# Reshaping a minibinder against a SurA N-terminal domain-containing protein

The target, a SurA N-terminal domain-containing protein from a Chloroflexota bacterium: MLQKLSVIVLAVALSACGTRASNGEQLTVNGQAVSLSLYHALVAAEEQRVERSGAEISSQTPAGRRKKASIEASVIREVTRDAIIGQLAQARGIRLTAAELRQRVSAAEQAFGGAGPFEEALQQAGLSRMEFATIVRFRILESHLSEIATGGSAGIDGAVLKAHVVITLGPCTGGAAYPDCLSAGS

The starting 63-residue minibinder: MSKETEILVIAAEILYEYVGGGNPKYDRQMAGKDSREVAETNSDEEARELLAAIREPVAENPQ

Here is the predicted structure of the unmutated complex.
């Protein structure tokens, strides 16, 4: 009876790589996975903004490819920094419950004139309500961290520089290692 | 600083960033300040006016 043998071990080993998306994309910050769907949504939103300004982002030209890589690099910096903000907030006991966040977003919605006008503003920004709420969360946590950062020693920027980042995403899919791969878009 | 002022200024900042700017009322009111600094100095009514300015047509000229 050899049922506790090789088949279960092989299946577990394959499943244990679950921090990498099926297309090989990966971003972790100090071992914490960053949402790839959020990354792609923010890239899409920034692309929409850049296209409205008339700048080229076509993959068919070198300039367009550099612009796309620049957008991707900028979003990687943002979501990496947000991950650090979340980690520092947790370490400092700074909390923002889901209910508090929903109440804050609802207040913004009402100030916009209700659900219809607010949804139109989100559409123009290229953001879902969920993505907007996620950005709001990190902005509130950052604000609260700044209030208690009189010591300066655990500054967000310093924590980003020290972070262990594992990345296969955007301009960081080949030759140059992070963070140098982020300069490829400039 | 009130929690309502904080969220209204943050919401305005996010939406302005992602629609690409170009709103003179917003630019004058922010005057290079960050959202926390503005939230500390603005009333709830001033924060609502900031958000309302972004809601107005940033799209070009309906006329």

The site is mostly helical. Target residues F112, L127, F132, I135, V136 and I140 form a hydrophobic surface, bordered by the charges of R52, E78, R104, R139 and E147. The binder lays helix 1 along this surface, while helix 3 reaches target E147 and helix 4 meets target A111 and F112. All structures and outcomes here are computed predictions, and none has been measured.

## 1. K3→W, I14→F and Y18→E

This candidate is far less likely to bind than the start, by the model. Originally, binder K3 lies against target R104, I14 against target F132 and V136, and Y18 against target A125 and L127. Extra bulk or a carboxylate on that nonpolar surface could be responsible, but there is no reliable pose to inspect.

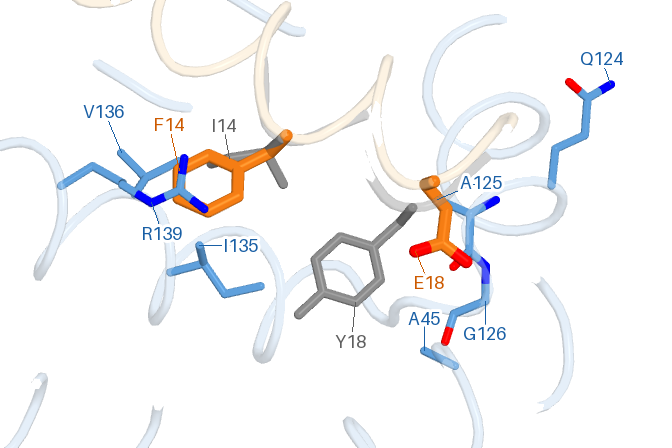
Y18→E and I14→F overlaid on the earlier pose, with old side chains gray, new ones orange and target residues, including A125, I135 and V136, blue. Each close-up shows one of several predicted models, with close polar atoms joined by dashes; some don't hold up in repeat predictions, and the text doesn't count them.

## 2. L51→I and I54→V

These replacements give a better predicted binder. Binder I51 keeps the leucine's contacts with target A111 and F112, and V54 reaches target F112, where isoleucine had no lasting contact. Helix 4 may sit more snugly, though neither change can be credited alone. Both enter the working design.

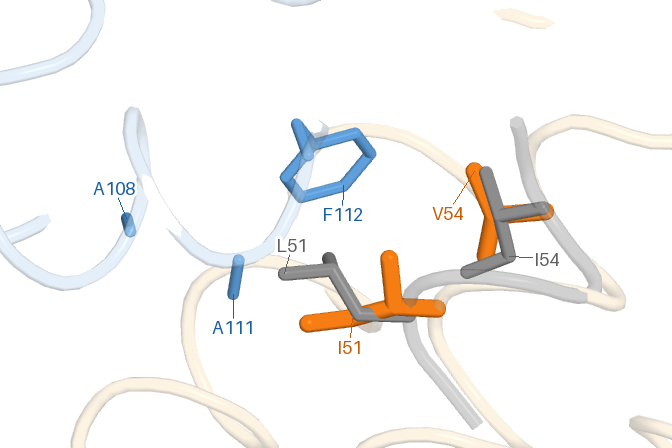
L51→I and I54→V beside target A108, A111 and F112.

## 3. R36→F and I51→L

The pair makes a much poorer predicted binder and is dropped. In the working design, R36 rests on target S143 and S146, and I51 on target A111 and F112. The candidate cannot be placed with confidence, so the cause stays open.

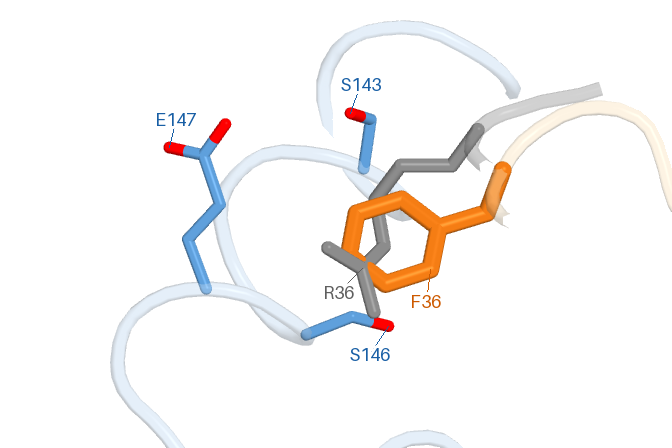
R36→F near target S143, S146 and E147.

## 4. Y18→R, S35→M and I51→L

By the model, this combination is less likely to bind than the working design. Binder R18 turns the tyrosine's hydrogen bond with target E78 into a salt bridge but gives up target A45, R52 and I135. Binder E17 also loses its salt bridge to target R139. Little seems to compensate, since binder M35 finds no steady partner and L51 touches the same residues as before.

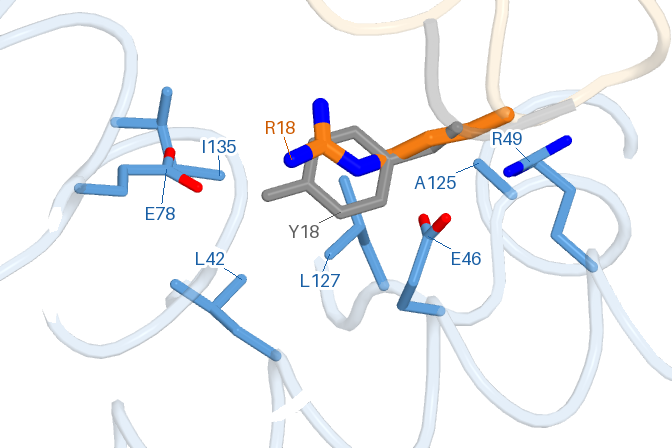
Y18→R among target E78, A125, L127 and I135.

## 5. I14→F and V19→E

Binding becomes far less likely in the model. Binder I14 had been nestled against target F132, I135 and V136, and V19 against target Q124 and A125. Crowding by the ring or partial burial of the acid is plausible, but no dependable pose emerges.

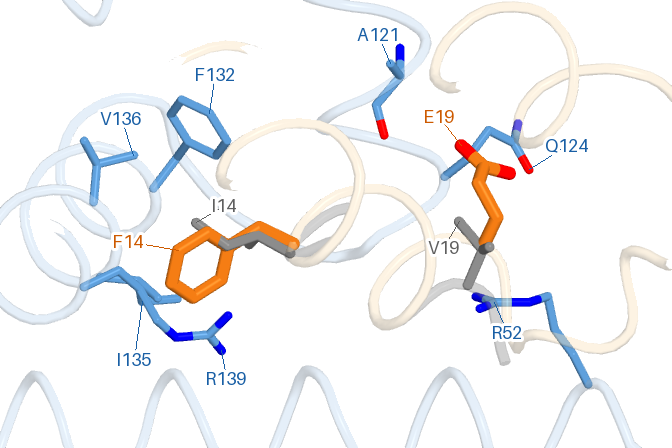
I14→F and V19→E overlaid on the earlier pose, near target Q124, F132 and I135.

## 6. Y18→R, R36→F and N42→L

The result is a much better predicted binder, and all three replacements are carried forward. Binder R18 forms a salt bridge with target E78 where tyrosine made a hydrogen bond, and this time the backbone hydrogen bond to target R52 survives. Binder position 36 shifts from target S143 and S146 to R139, E142 and S143, where the ring may cover the aliphatic parts of long side chains. Binder L42 has no stable contact.

Y18→R and R36→F each appeared in a poorer candidate alongside I51→L, so their context appears to matter.

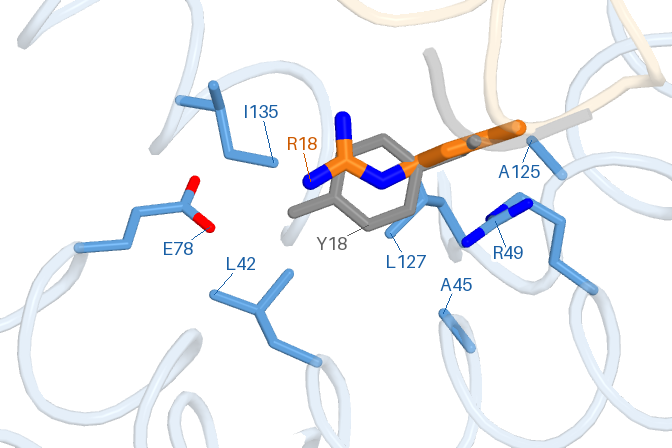
Y18→R with target A45, E78, A125 and L127.

## 7. S35→M, I51→L and P62→R

Together these yield a much poorer predicted binder. Binder M35 gains contact with target R139, L51 stays on target A111 and F112, and position 62 remains unengaged. Binder L8 slips off target A111, which hardly explains so large a drop. Every candidate restoring L51 has fared worse, though always with other changes.

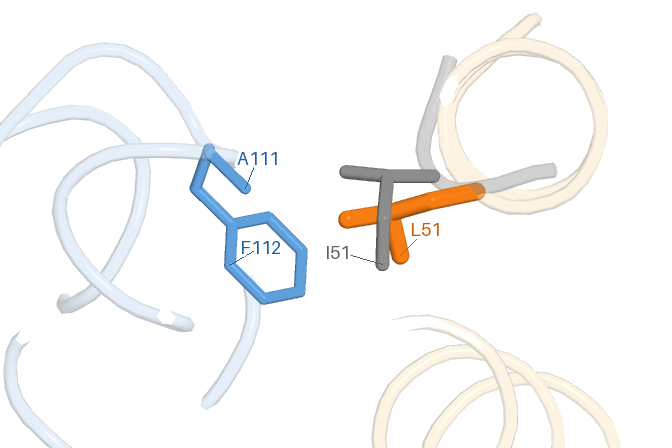
I51→L against target A111 and F112.

## 8. E13→D and P62→R

The model finds this candidate about as likely to bind, and the working design stands. Either acid at binder position 13 only grazes target R139, and neither residue at 62 holds onto the target, which fits the lack of change.

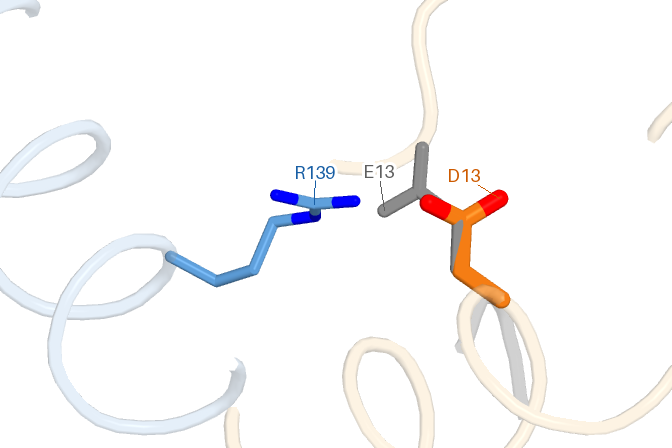
E13→D beside target R139.

## 9. I7→E, I14→Y and F36→S

This set is far less likely to bind, by the model, and has no trustworthy pose. Binder I7 had covered target R104 and V136, I14 the patch around target F132, and F36 target R139, E142 and S143. Each becomes more polar, so lost hydrophobic packing is a reasonable guess.

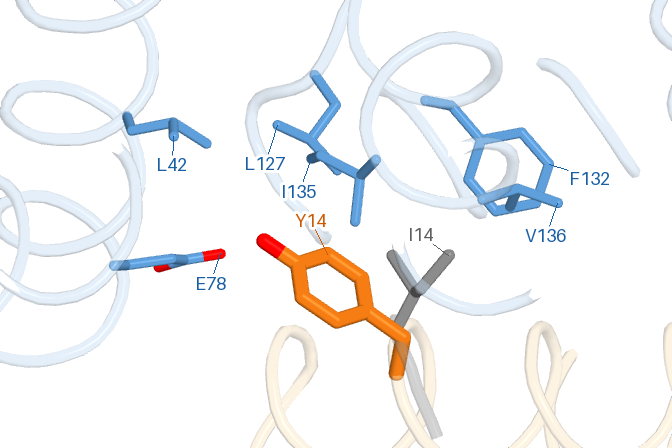
I14→Y among target L127, F132, I135 and V136.

## 10. E17→F and V19→T

A much poorer predicted binder results. Binder E17 only brushed target R49, and F17 finds no lasting partner. Binder T19 keeps the valine's contact with target A125 but loses Q124. Meanwhile binder R18 loses its backbone bond to target R52 and sits near the like charge of target R139, suggesting an unfavorable shift of helix 1.

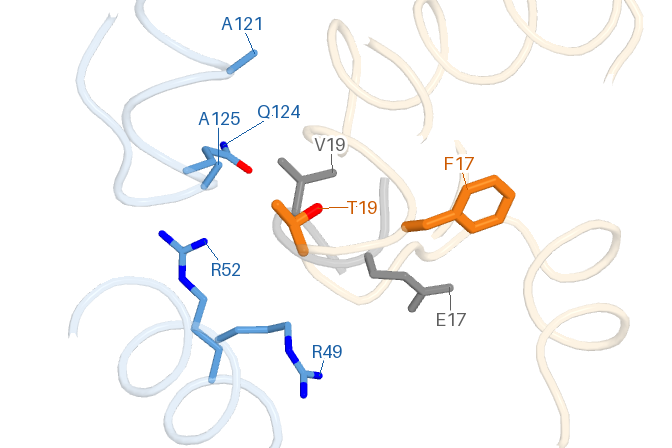
V19→T and E17→F near target R49, R52, Q124 and A125.

## 11. P57→V

This single replacement is more likely to bind, by the model, and joins the working design. The proline had no steady contact, and the valine only skims target Q124. The gains lie elsewhere: binder V58 settles against target E120 and A121, and binder S35 hydrogen-bonds to target R139. Removing a proline may let the end of helix 4 sit better.

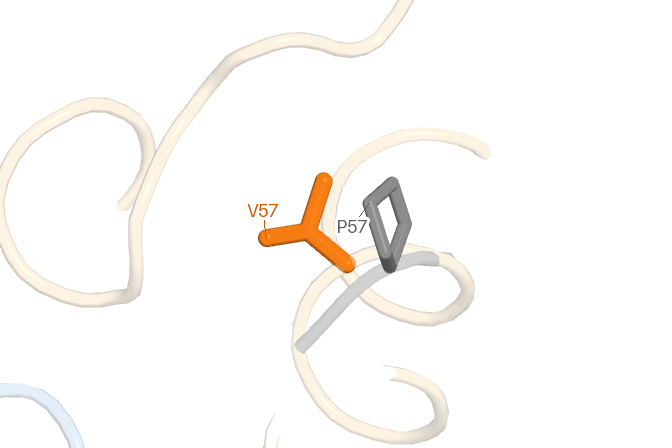
P57→V, with no target residue near enough to draw.

## 12. R18→L

Leucine here makes a far poorer predicted binder. It retains the arginine's contacts with target R52, A125 and L127 and adds A45, but cannot pair with target E78. Binder E13 and S35 also lose their polar links to target R139. Since tyrosine and arginine can both engage that glutamate, the position probably needs a hydrogen-bond donor as well as packing.

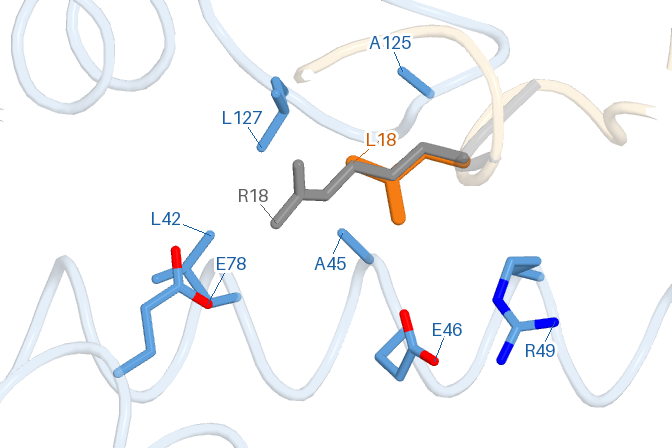
R18→L with target A45, E78, A125 and L127.

## 13. I14→L, L15→F and F36→I

The model rates this candidate less likely to bind. Binder L14 trades target V136 for L127, F15 spreads beyond target F112 and F132 onto F118, A121, L122 and A125, and binder I36 keeps the phenylalanine's partners. However, the salt bridge from binder R18 to target E78 disappears, which may outweigh the added packing.

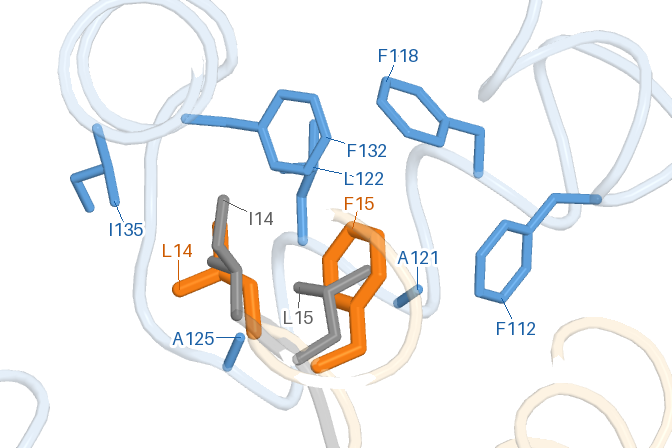
L15→F and I14→L among target F112, F118, L122, F132 and I135.

## 14. E6→N, L15→G and I51→V

Modelled binding is far less likely, with no convincing pose. Previously, binder E6 hydrogen-bonded to target S143, L15 spanned target F112 and F132, and I51 touched target A111 and F112. All three side chains shrink, and glycine tends to destabilize helices, but their effects cannot be separated here.

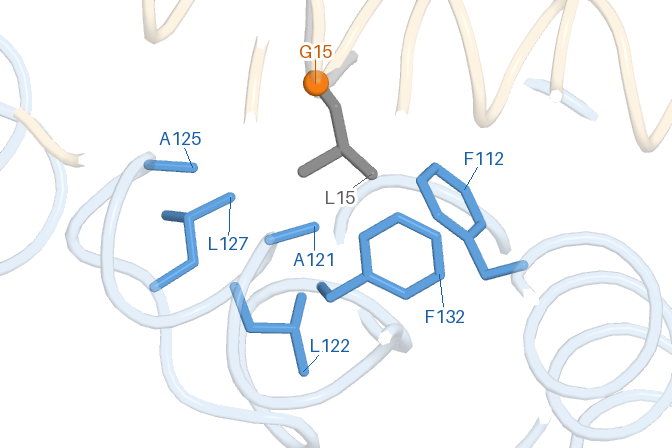
L15→G overlaid on the earlier pose, near target F112, L122 and F132.

## 15. K3→I, L8→I and I51→V

These changes produce a much poorer predicted binder. Binder I3 still touches target R104, without the lysine's like charge, while binder I8 and V51 keep their predecessors' contacts around target A111. Binder I10 loses target I140, but the contacts otherwise offer little explanation.

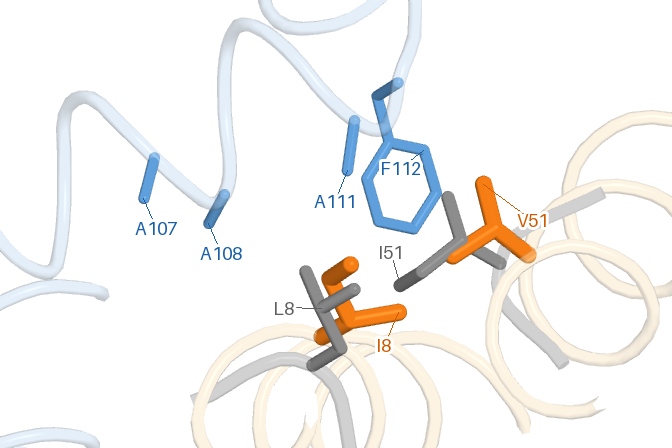
I51→V and L8→I beside target A107, A108, A111 and F112.

## 16. E6→N

On its own, this replacement is far less likely to bind, by the model. The glutamate hydrogen-bonded to target S143 despite the nearby negative charge of target E147, and the shorter asparagine scarcely reaches that serine. Binder F36 also moves off target R139 and E142 toward S146, so the longer acid may help hold this edge in register.

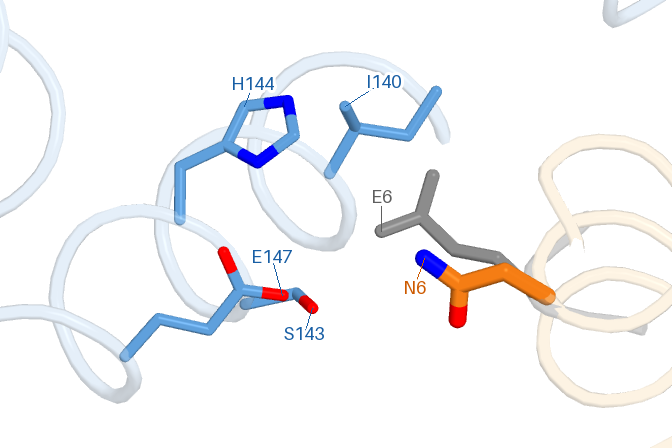
E6→N near target I140, S143, H144 and E147.

## The final design and what the target wants

Candidate 11 is the best overall and a far better predicted binder than the start. It carries Y18→R, R36→F, N42→L, L51→I, I54→V and P57→V, and its interface is modelled with confidence.

Its sequence: MSKETEILVIAAEILYERVGGGNPKYDRQMAGKDSFEVAETLSDEEARELIAAVREVVAENPQ

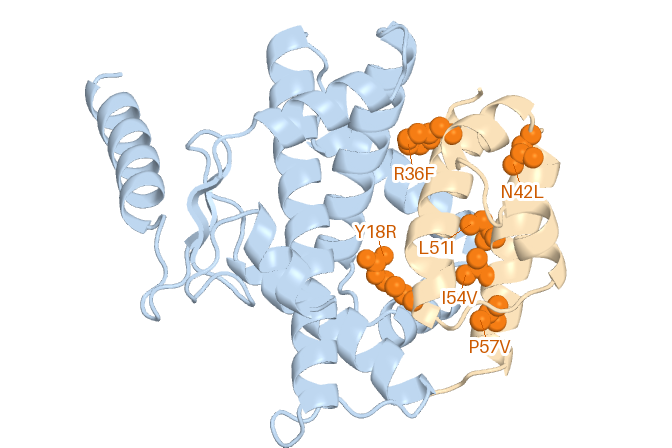
The final complex, with the target pale blue, the binder pale orange and side chains that differ from the start as orange spheres.

The predictions favor an aliphatic face on binder helix 1, with I7, I10, A11, I14 and L15 covering the surface around target F132 and V136, and binder V19 on target Q124 and A125. On helix 4 they favor binder I51 and V54 against target F112, and valine over proline at 57. Binder F36 suits the stretch from target R139 to S143, although its benefit, like that of I51 and V54, appears only in combination.

At the rim, the predictions favor long polar side chains: binder R18 reaching target E78, and binder E6 reaching target S143. Single replacements argue directly against leucine at 18 and asparagine at 6. Combined replacements argue more tentatively against aromatics at 14, leucine or valine at 51, and polar residues or glycine on the hydrophobic face. Extra nonpolar contact does not appear to repay the loss of a polar anchor.